Student: How does an antibody grip a site that mixes charged side chains with exposed hydrophobic ones? The target is small ribosomal subunit protein uS19c: MGRSLKKGPFVADSLLRKVEKQNATEDKSVIKTWSRSSTILPMMIGHTIAVHNGKVHIPVFLTEQMVGHKLGEFAPTRTFRGHIKDKKGTR

The starting Fv is: VH: QVQLVQSGAEVKKPGASVKVSCKASGYTLIGSYIHWVRQAPGQGLEWMGRILFSEGFIKYAPRLQDRVTMTRDTSTSTVYMELSSLRSEDTAVYYCARWTVAGGKHFSVWGQGTTVTVSS VL: DVVMTQSPLSLPVTLGQPASISCKSSQSLTNDKGNNYLNWFQQRPGQSPRRLIYKKQPDHSGVPDRFSGSGSGTDFTLKISRVEAEDVGVYYCMQNKHDPFTFGQGTRLEIK

The predicted pose of the binder on its target:
Amino acid sequence: MGRSLKKGPFVADSLLRKVEKQNATEDKSVIKTWSRSSTILPMMIGHTIAVHNGKVHIPVFLTEQMVGHKLGEFAPTRTFRGHIKDKKGTR
Amino acid sequence: QVQLVQSGAEVKKPGASVKVSCKASGYTLIGSYIHWVRQAPGQGLEWMGRILFSEGFIKYAPRLQDRVTMTRDTSTSTVYMELSSLRSEDTAVYYCARWTVAGGKHFSVWGQGTTVTVSS
Amino acid sequence: DVVMTQSPLSLPVTLGQPASISCKSSQSLTNDKGNNYLNWFQQRPGQSPRRLIYKKQPDHSGVPDRFSGSGSGTDFTLKISRVEAEDVGVYYCMQNKHDPFTFGQGTRLEIK
């Protein structure tokens, strides 16, 4: 169970700490997370977060347009992908 | 493009507080820190802490954590550093600085500095 | 806190000659993936500091290619291949691997 921001969207505490540390050290290493319910915050823009879809971690490069959405929206949980575009090769 | 403009020089007595402002102009579209760094006359640089502009997360240098407070106002793109219980050794130029890694570009921006003089 | 020790503290150099500034840290600034958390700043007389080198790379395109960083672990070097008059100032290394961030004591570069 992750930490909820006061009167704000849910963000898992471990994810929040990892992103904050990488911003401070100016790292852009891929961050693995299982927290599909975490909301994408402005501090996450420019990071690649690999989100678990029940089987594998799907790398998702976060852009400004994604702020406010949940991470799970970009890591589909089905093996059939006719309705959701694969992000492979996308910056 | 991006500028950091600091408030003007201050003269304070021991035991007082000082609050320095640092206003960003231009745009800040990604989560970036504003760092505070001070430099006593004839001395090197000392990191005081950082504030994450969008979310407001703060890390203070342990030596100063009991006396320093950092805040920000996102509506005016301004950060503040307040140092309380001033001593003569707090006499310094105080800088705000932004470290940015945006896309393939790397650069930093420093404010012009704010001279704080603490006279006993 | 990580202690950053620079040498020399004063560096007189003839125009057009190379210069080299050493920075040693009390702890490794290299992570398991080989990334280095060492920065170089320049402060010209009467000016605010500015970053020259970020993880051995120039901070931005305005940094002349005569500046370069090298090293790993606890030993780092800033090199200027040919010193120019505009290079006069004080140079600081800074580590951003561990909180609090810490600077070296500075190296004053002067033209002799």

Tutor: It has to repay the charges for the water they lose, while fitting against the greasy surface. The structures here are modeled, so every effect on binding is a prediction, not a measurement. H: and L: mark the heavy and light chains, each numbered sequentially; target residues have no prefix.

Student: H:Y33, in CDR-H1, hydrogen-bonds to E20 and lies against N23 and A24 on a target helix. What does H:Y33H do?

Tutor: The predicted effect is positive, making this variant the incumbent, the design that changes are built on and compared with. Histidine keeps those contacts and also packs against E20, so the smaller ring probably fits the helix more closely.

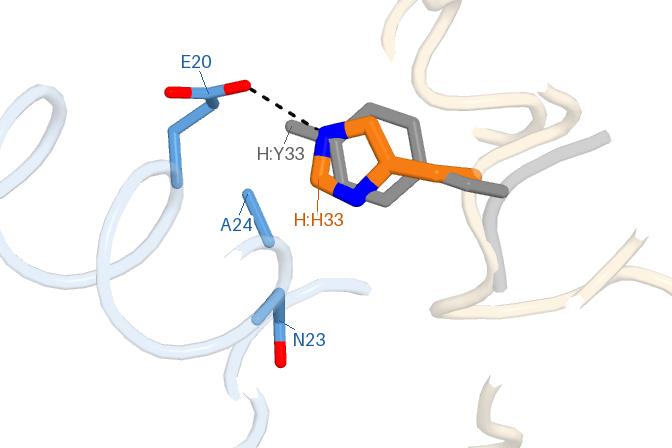
H:Y33H near E20, N23 and A24, with the old side chain gray, the new one orange and target residues blue. Throughout, dashed lines are the polar contacts of just the one model drawn; the discussion ignores those that don't recur across predictions.

Student: L:D99, in CDR-L3, forms a salt bridge with K21. What about L:D99W?

Tutor: A large predicted loss, with no reliable bound arrangement. Tryptophan cannot balance the lysine's charge, and its bulk may add to the cost.

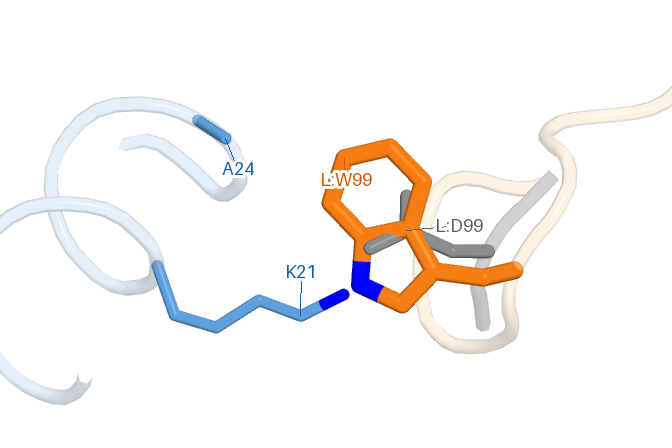
L:D99W overlaid on the earlier pose, with K21 and A24.

Student: H:E55, in CDR-H2, touches L41 and M43 and hydrogen-bonds to the M43 backbone. How does H:E55Y fare?

Tutor: It scores below the incumbent. Tyrosine touches both residues but lacks the backbone bond, a likely cause. H:F57 also loses contact with M43.

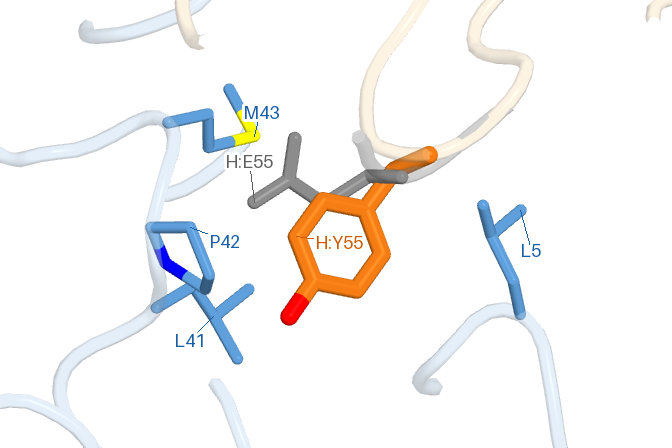
H:E55Y with target L5, L41, P42 and M43.

Student: H:R50, in CDR-H2, makes a salt bridge with E20, rests on A24 and sits near the similarly charged K21. And H:R50S?

Tutor: Predicted binding is much weaker, and the complex has no dependable pose. Serine removes the charge near K21, but losing the E20 pairing apparently matters more.

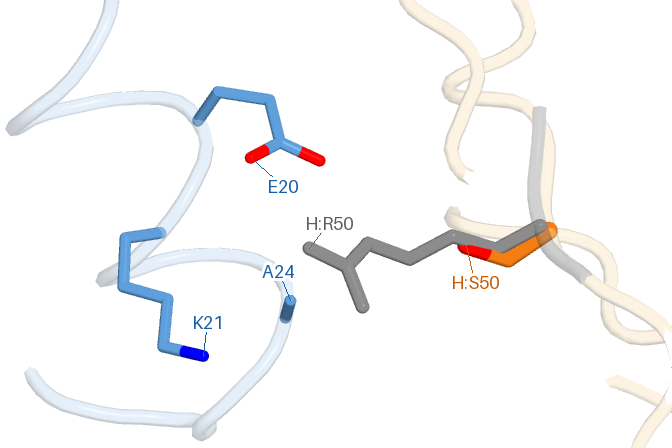
H:R50S overlaid on the earlier pose, with E20, K21 and A24.

Student: What if histidine faces E20 instead, through H:R50H?

Tutor: That scores far below the incumbent, again without a trustworthy pose. Shorter and mostly neutral, histidine probably cannot replace the salt bridge.

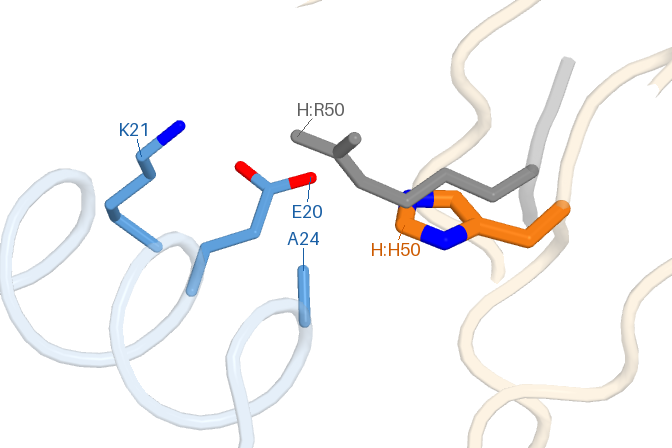
H:R50H with E20, K21 and A24.

Student: H:F57, in CDR-H2, lies against L16, E20 and M43. What follows from H:F57L?

Tutor: A predicted gain, so it joins H:Y33H in the incumbent. Leucine keeps all three contacts, and L:Y54 gains a hydrogen bond to the T25 backbone. This patch seems to suit a smaller hydrophobic group, with no need for a ring.

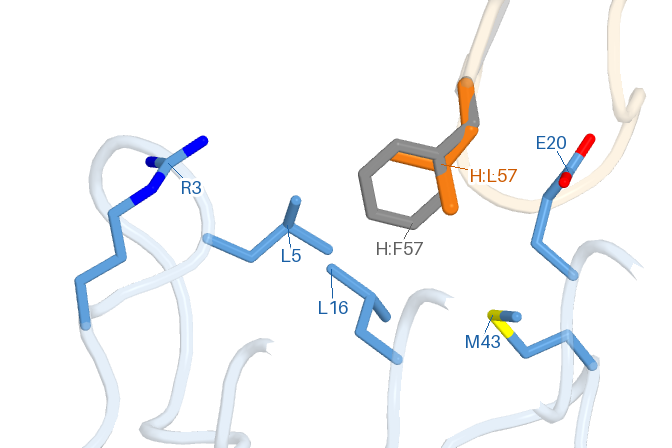
H:F57L with target R3, L5, L16, E20 and M43.

Student: H:R50 still pairs with E20 and touches A24. What about H:R50A?

Tutor: The predicted effect is strongly negative, and no convincing pose emerges. All three replacements give up arginine's reach and steady charge, suggesting that it anchors the complex.

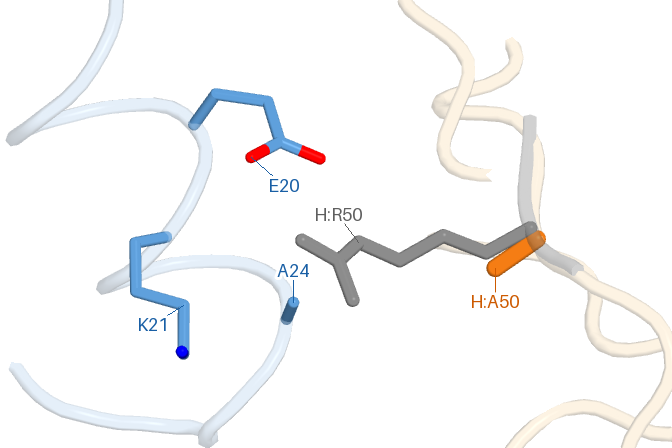
H:R50A overlaid on the earlier pose, with E20, K21 and A24.

Student: H:H33 bonds to E20 and packs against E20, N23 and A24. What does reverting it with H:H33Y do now?

Tutor: The variant is predicted to bind far worse. Tyrosine keeps the E20 bond but loses A24, and the salt bridge from L:D99 to K21 disappears. Despite new contacts elsewhere, the larger ring may unsettle the fit along the helix.

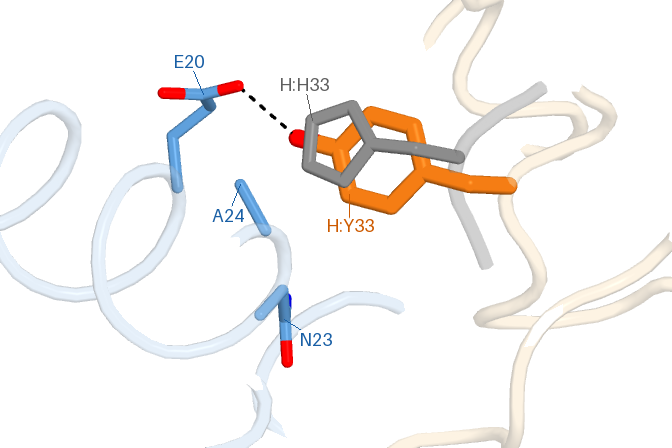
H:H33Y with E20, N23 and A24.

Student: H:T100, in CDR-H3, hydrogen-bonds to E26 through its own backbone. And H:T100I?

Tutor: Predicted binding is essentially unchanged, so the incumbent stays. Isoleucine only grazes E26, which suggests the bond contributes little.

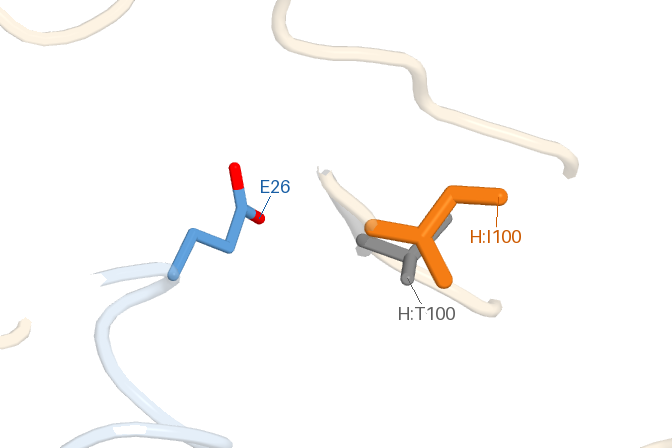
H:T100I with E26.

Student: The framework residue L:Y54 bonds to the T25 backbone and leans on E26. How does L:Y54M compare?

Tutor: It is predicted to bind worse. Methionine makes no lasting target contact, and L:K55 loses its salt bridge with D27. Tyrosine's ring and hydroxyl probably help hold this acidic loop.

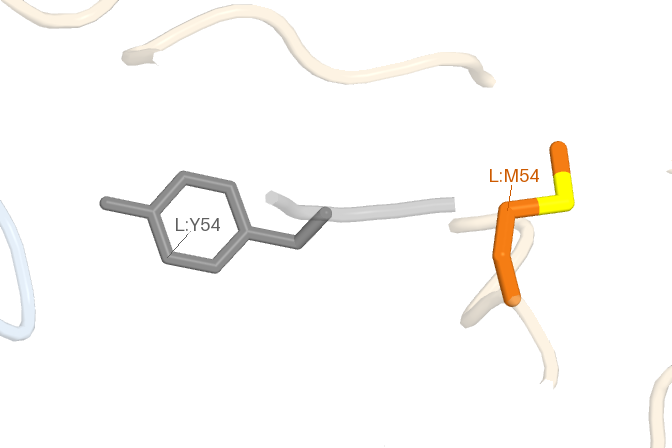
L:Y54M, with the old binder overlaid on the new pose.

Student: H:E55 still touches L41 and bonds to the M43 backbone. What does H:E55Y do with H:L57 nearby?

Tutor: It brings a large predicted loss. Tyrosine touches only M43, and the bridge from L:K55 to D27 goes too. The backbone bond is missing in both backgrounds, strengthening the case that it matters.

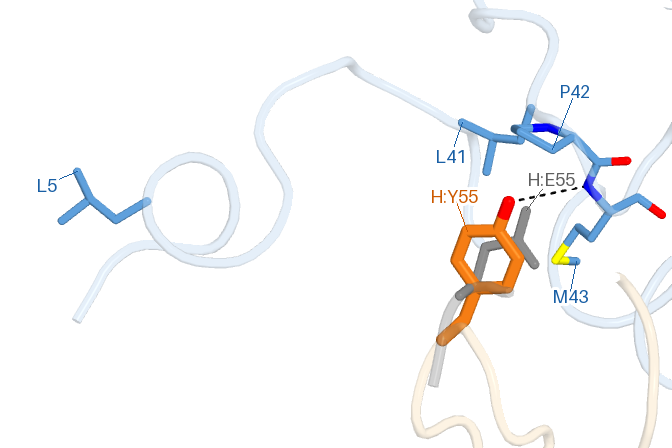
H:E55Y with target L5, L41, P42 and M43.

Student: H:L52, in CDR-H2, sits against M43. What about H:L52D?

Tutor: The predicted effect is negative. Aspartate hardly reaches M43, while H:E55 loses its backbone bond and L:K55 its salt bridge. A short, charged group is probably a poor partner for methionine.

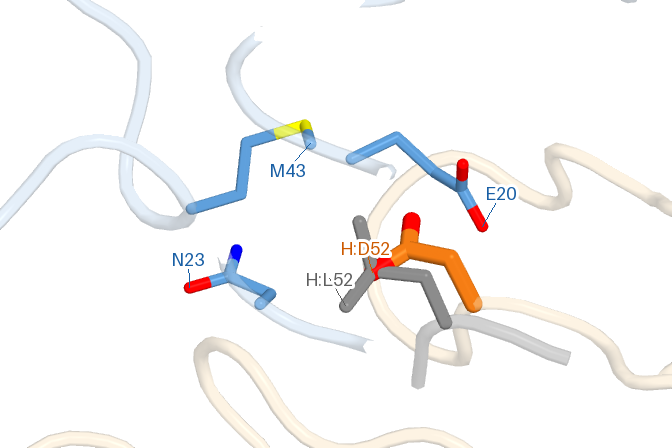
H:L52D with E20, N23 and M43.

Student: In the same loop, H:S54 just brushes P42 and M43. And H:S54W?

Tutor: It scores far below the incumbent. The binder shifts, leaving tryptophan skimming target L5. CDR-H3 gains contacts with M43 and I45, but light-chain bonds to T25 and D27 break. The original pose seemingly lacks room for such bulk.

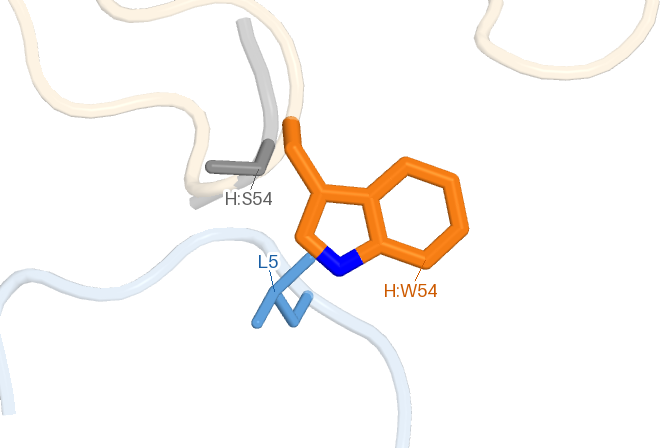
H:S54W with target L5, the old binder overlaid on the new pose.

Student: L:D99 still pairs with K21. What does L:D99N do?

Tutor: Predicted binding is far weaker, with no credible pose. Asparagine is nearly aspartate's size but neutral, so charge is probably what both this variant and the tryptophan one lack.

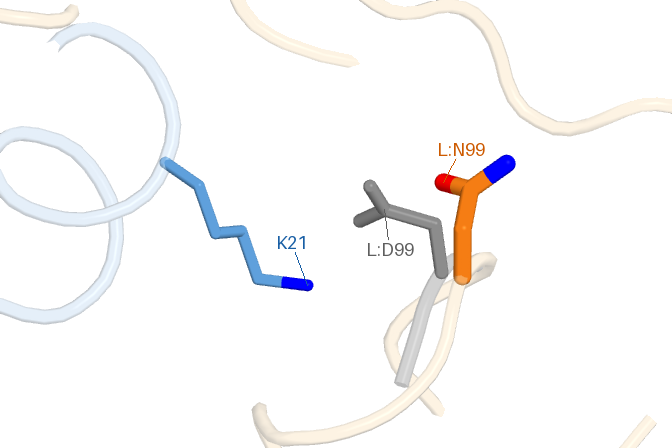
L:D99N overlaid on the earlier pose, with K21.

Student: H:F107, in CDR-H3, has only a glancing contact with E26. How does H:F107S fare?

Tutor: It scores above the incumbent and replaces it. Serine also just grazes E26; L:K55 gains a bond to the T25 backbone, and H:T100 loses its bond to E26. These contacts do not clearly explain the gain.

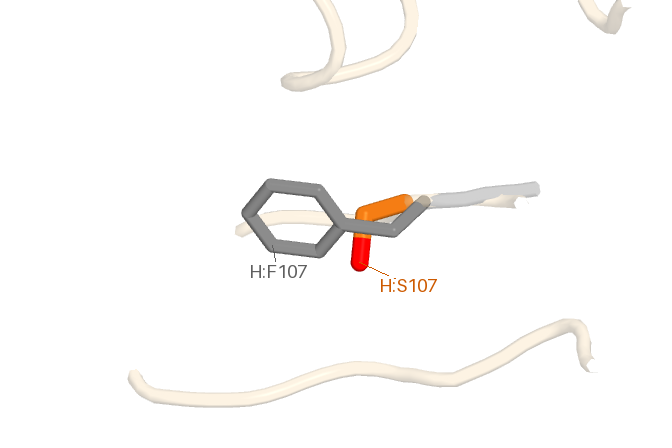
A close-up of H:F107S.

Student: L:N96, in CDR-L3, lightly touches K21, A24 and T25. What about L:N96S?

Tutor: A large predicted loss. Serine brushes only T25, H:V101 loses E26 and K28, and H:H106 loses its hydrogen bond to E26. Asparagine may therefore act indirectly, by supporting CDR-H3.

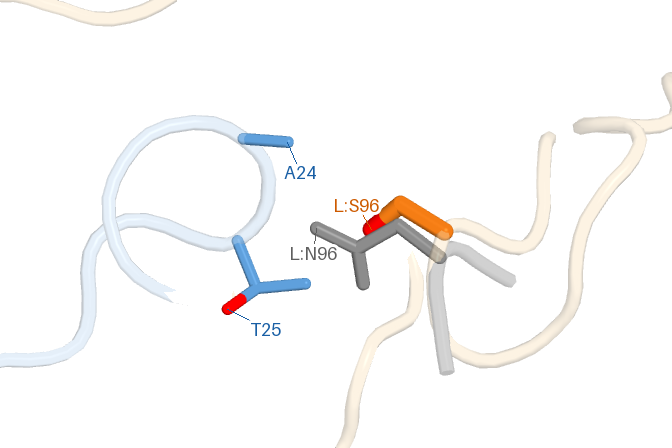
L:N96S with A24 and T25.

Student: Which design comes out best?

Tutor: The one carrying H:Y33H/H:F57L/H:F107S, which has a confidently modeled interface and is predicted to bind far better than the start: VH: QVQLVQSGAEVKKPGASVKVSCKASGYTLIGSHIHWVRQAPGQGLEWMGRILFSEGLIKYAPRLQDRVTMTRDTSTSTVYMELSSLRSEDTAVYYCARWTVAGGKHSSVWGQGTTVTVSS VL: DVVMTQSPLSLPVTLGQPASISCKSSQSLTNDKGNNYLNWFQQRPGQSPRRLIYKKQPDHSGVPDRFSGSGSGTDFTLKISRVEAEDVGVYYCMQNKHDPFTFGQGTRLEIK

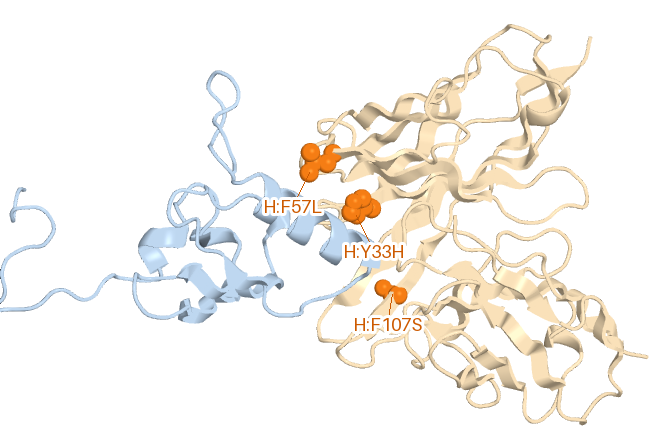
The final complex, with the target pale blue, the binder pale orange and side chains that differ from the start as orange spheres.

Student: So what does this target want from a binder?

Tutor: The predictions favor complementary charges along the helix, H:R50 for E20 and L:D99 for K21, with histidine over tyrosine at H:33. Around M43 they favor leucines at H:52 and H:57, glutamate at H:55 to bond with the backbone, and a small residue at H:54. From T25 to D27, the modeled contacts include the tyrosines L:Y37 and L:Y54 and the positive L:R51 and L:K55, though of these only L:Y54 is varied. Asparagine at L:96 and serine at H:107 are preferred despite little direct contact. The predictions argue against neutralizing either helix salt bridge, putting an acid at H:52, crowding H:54, or trading hydrogen bonds to the target's backbone for hydrophobic bulk.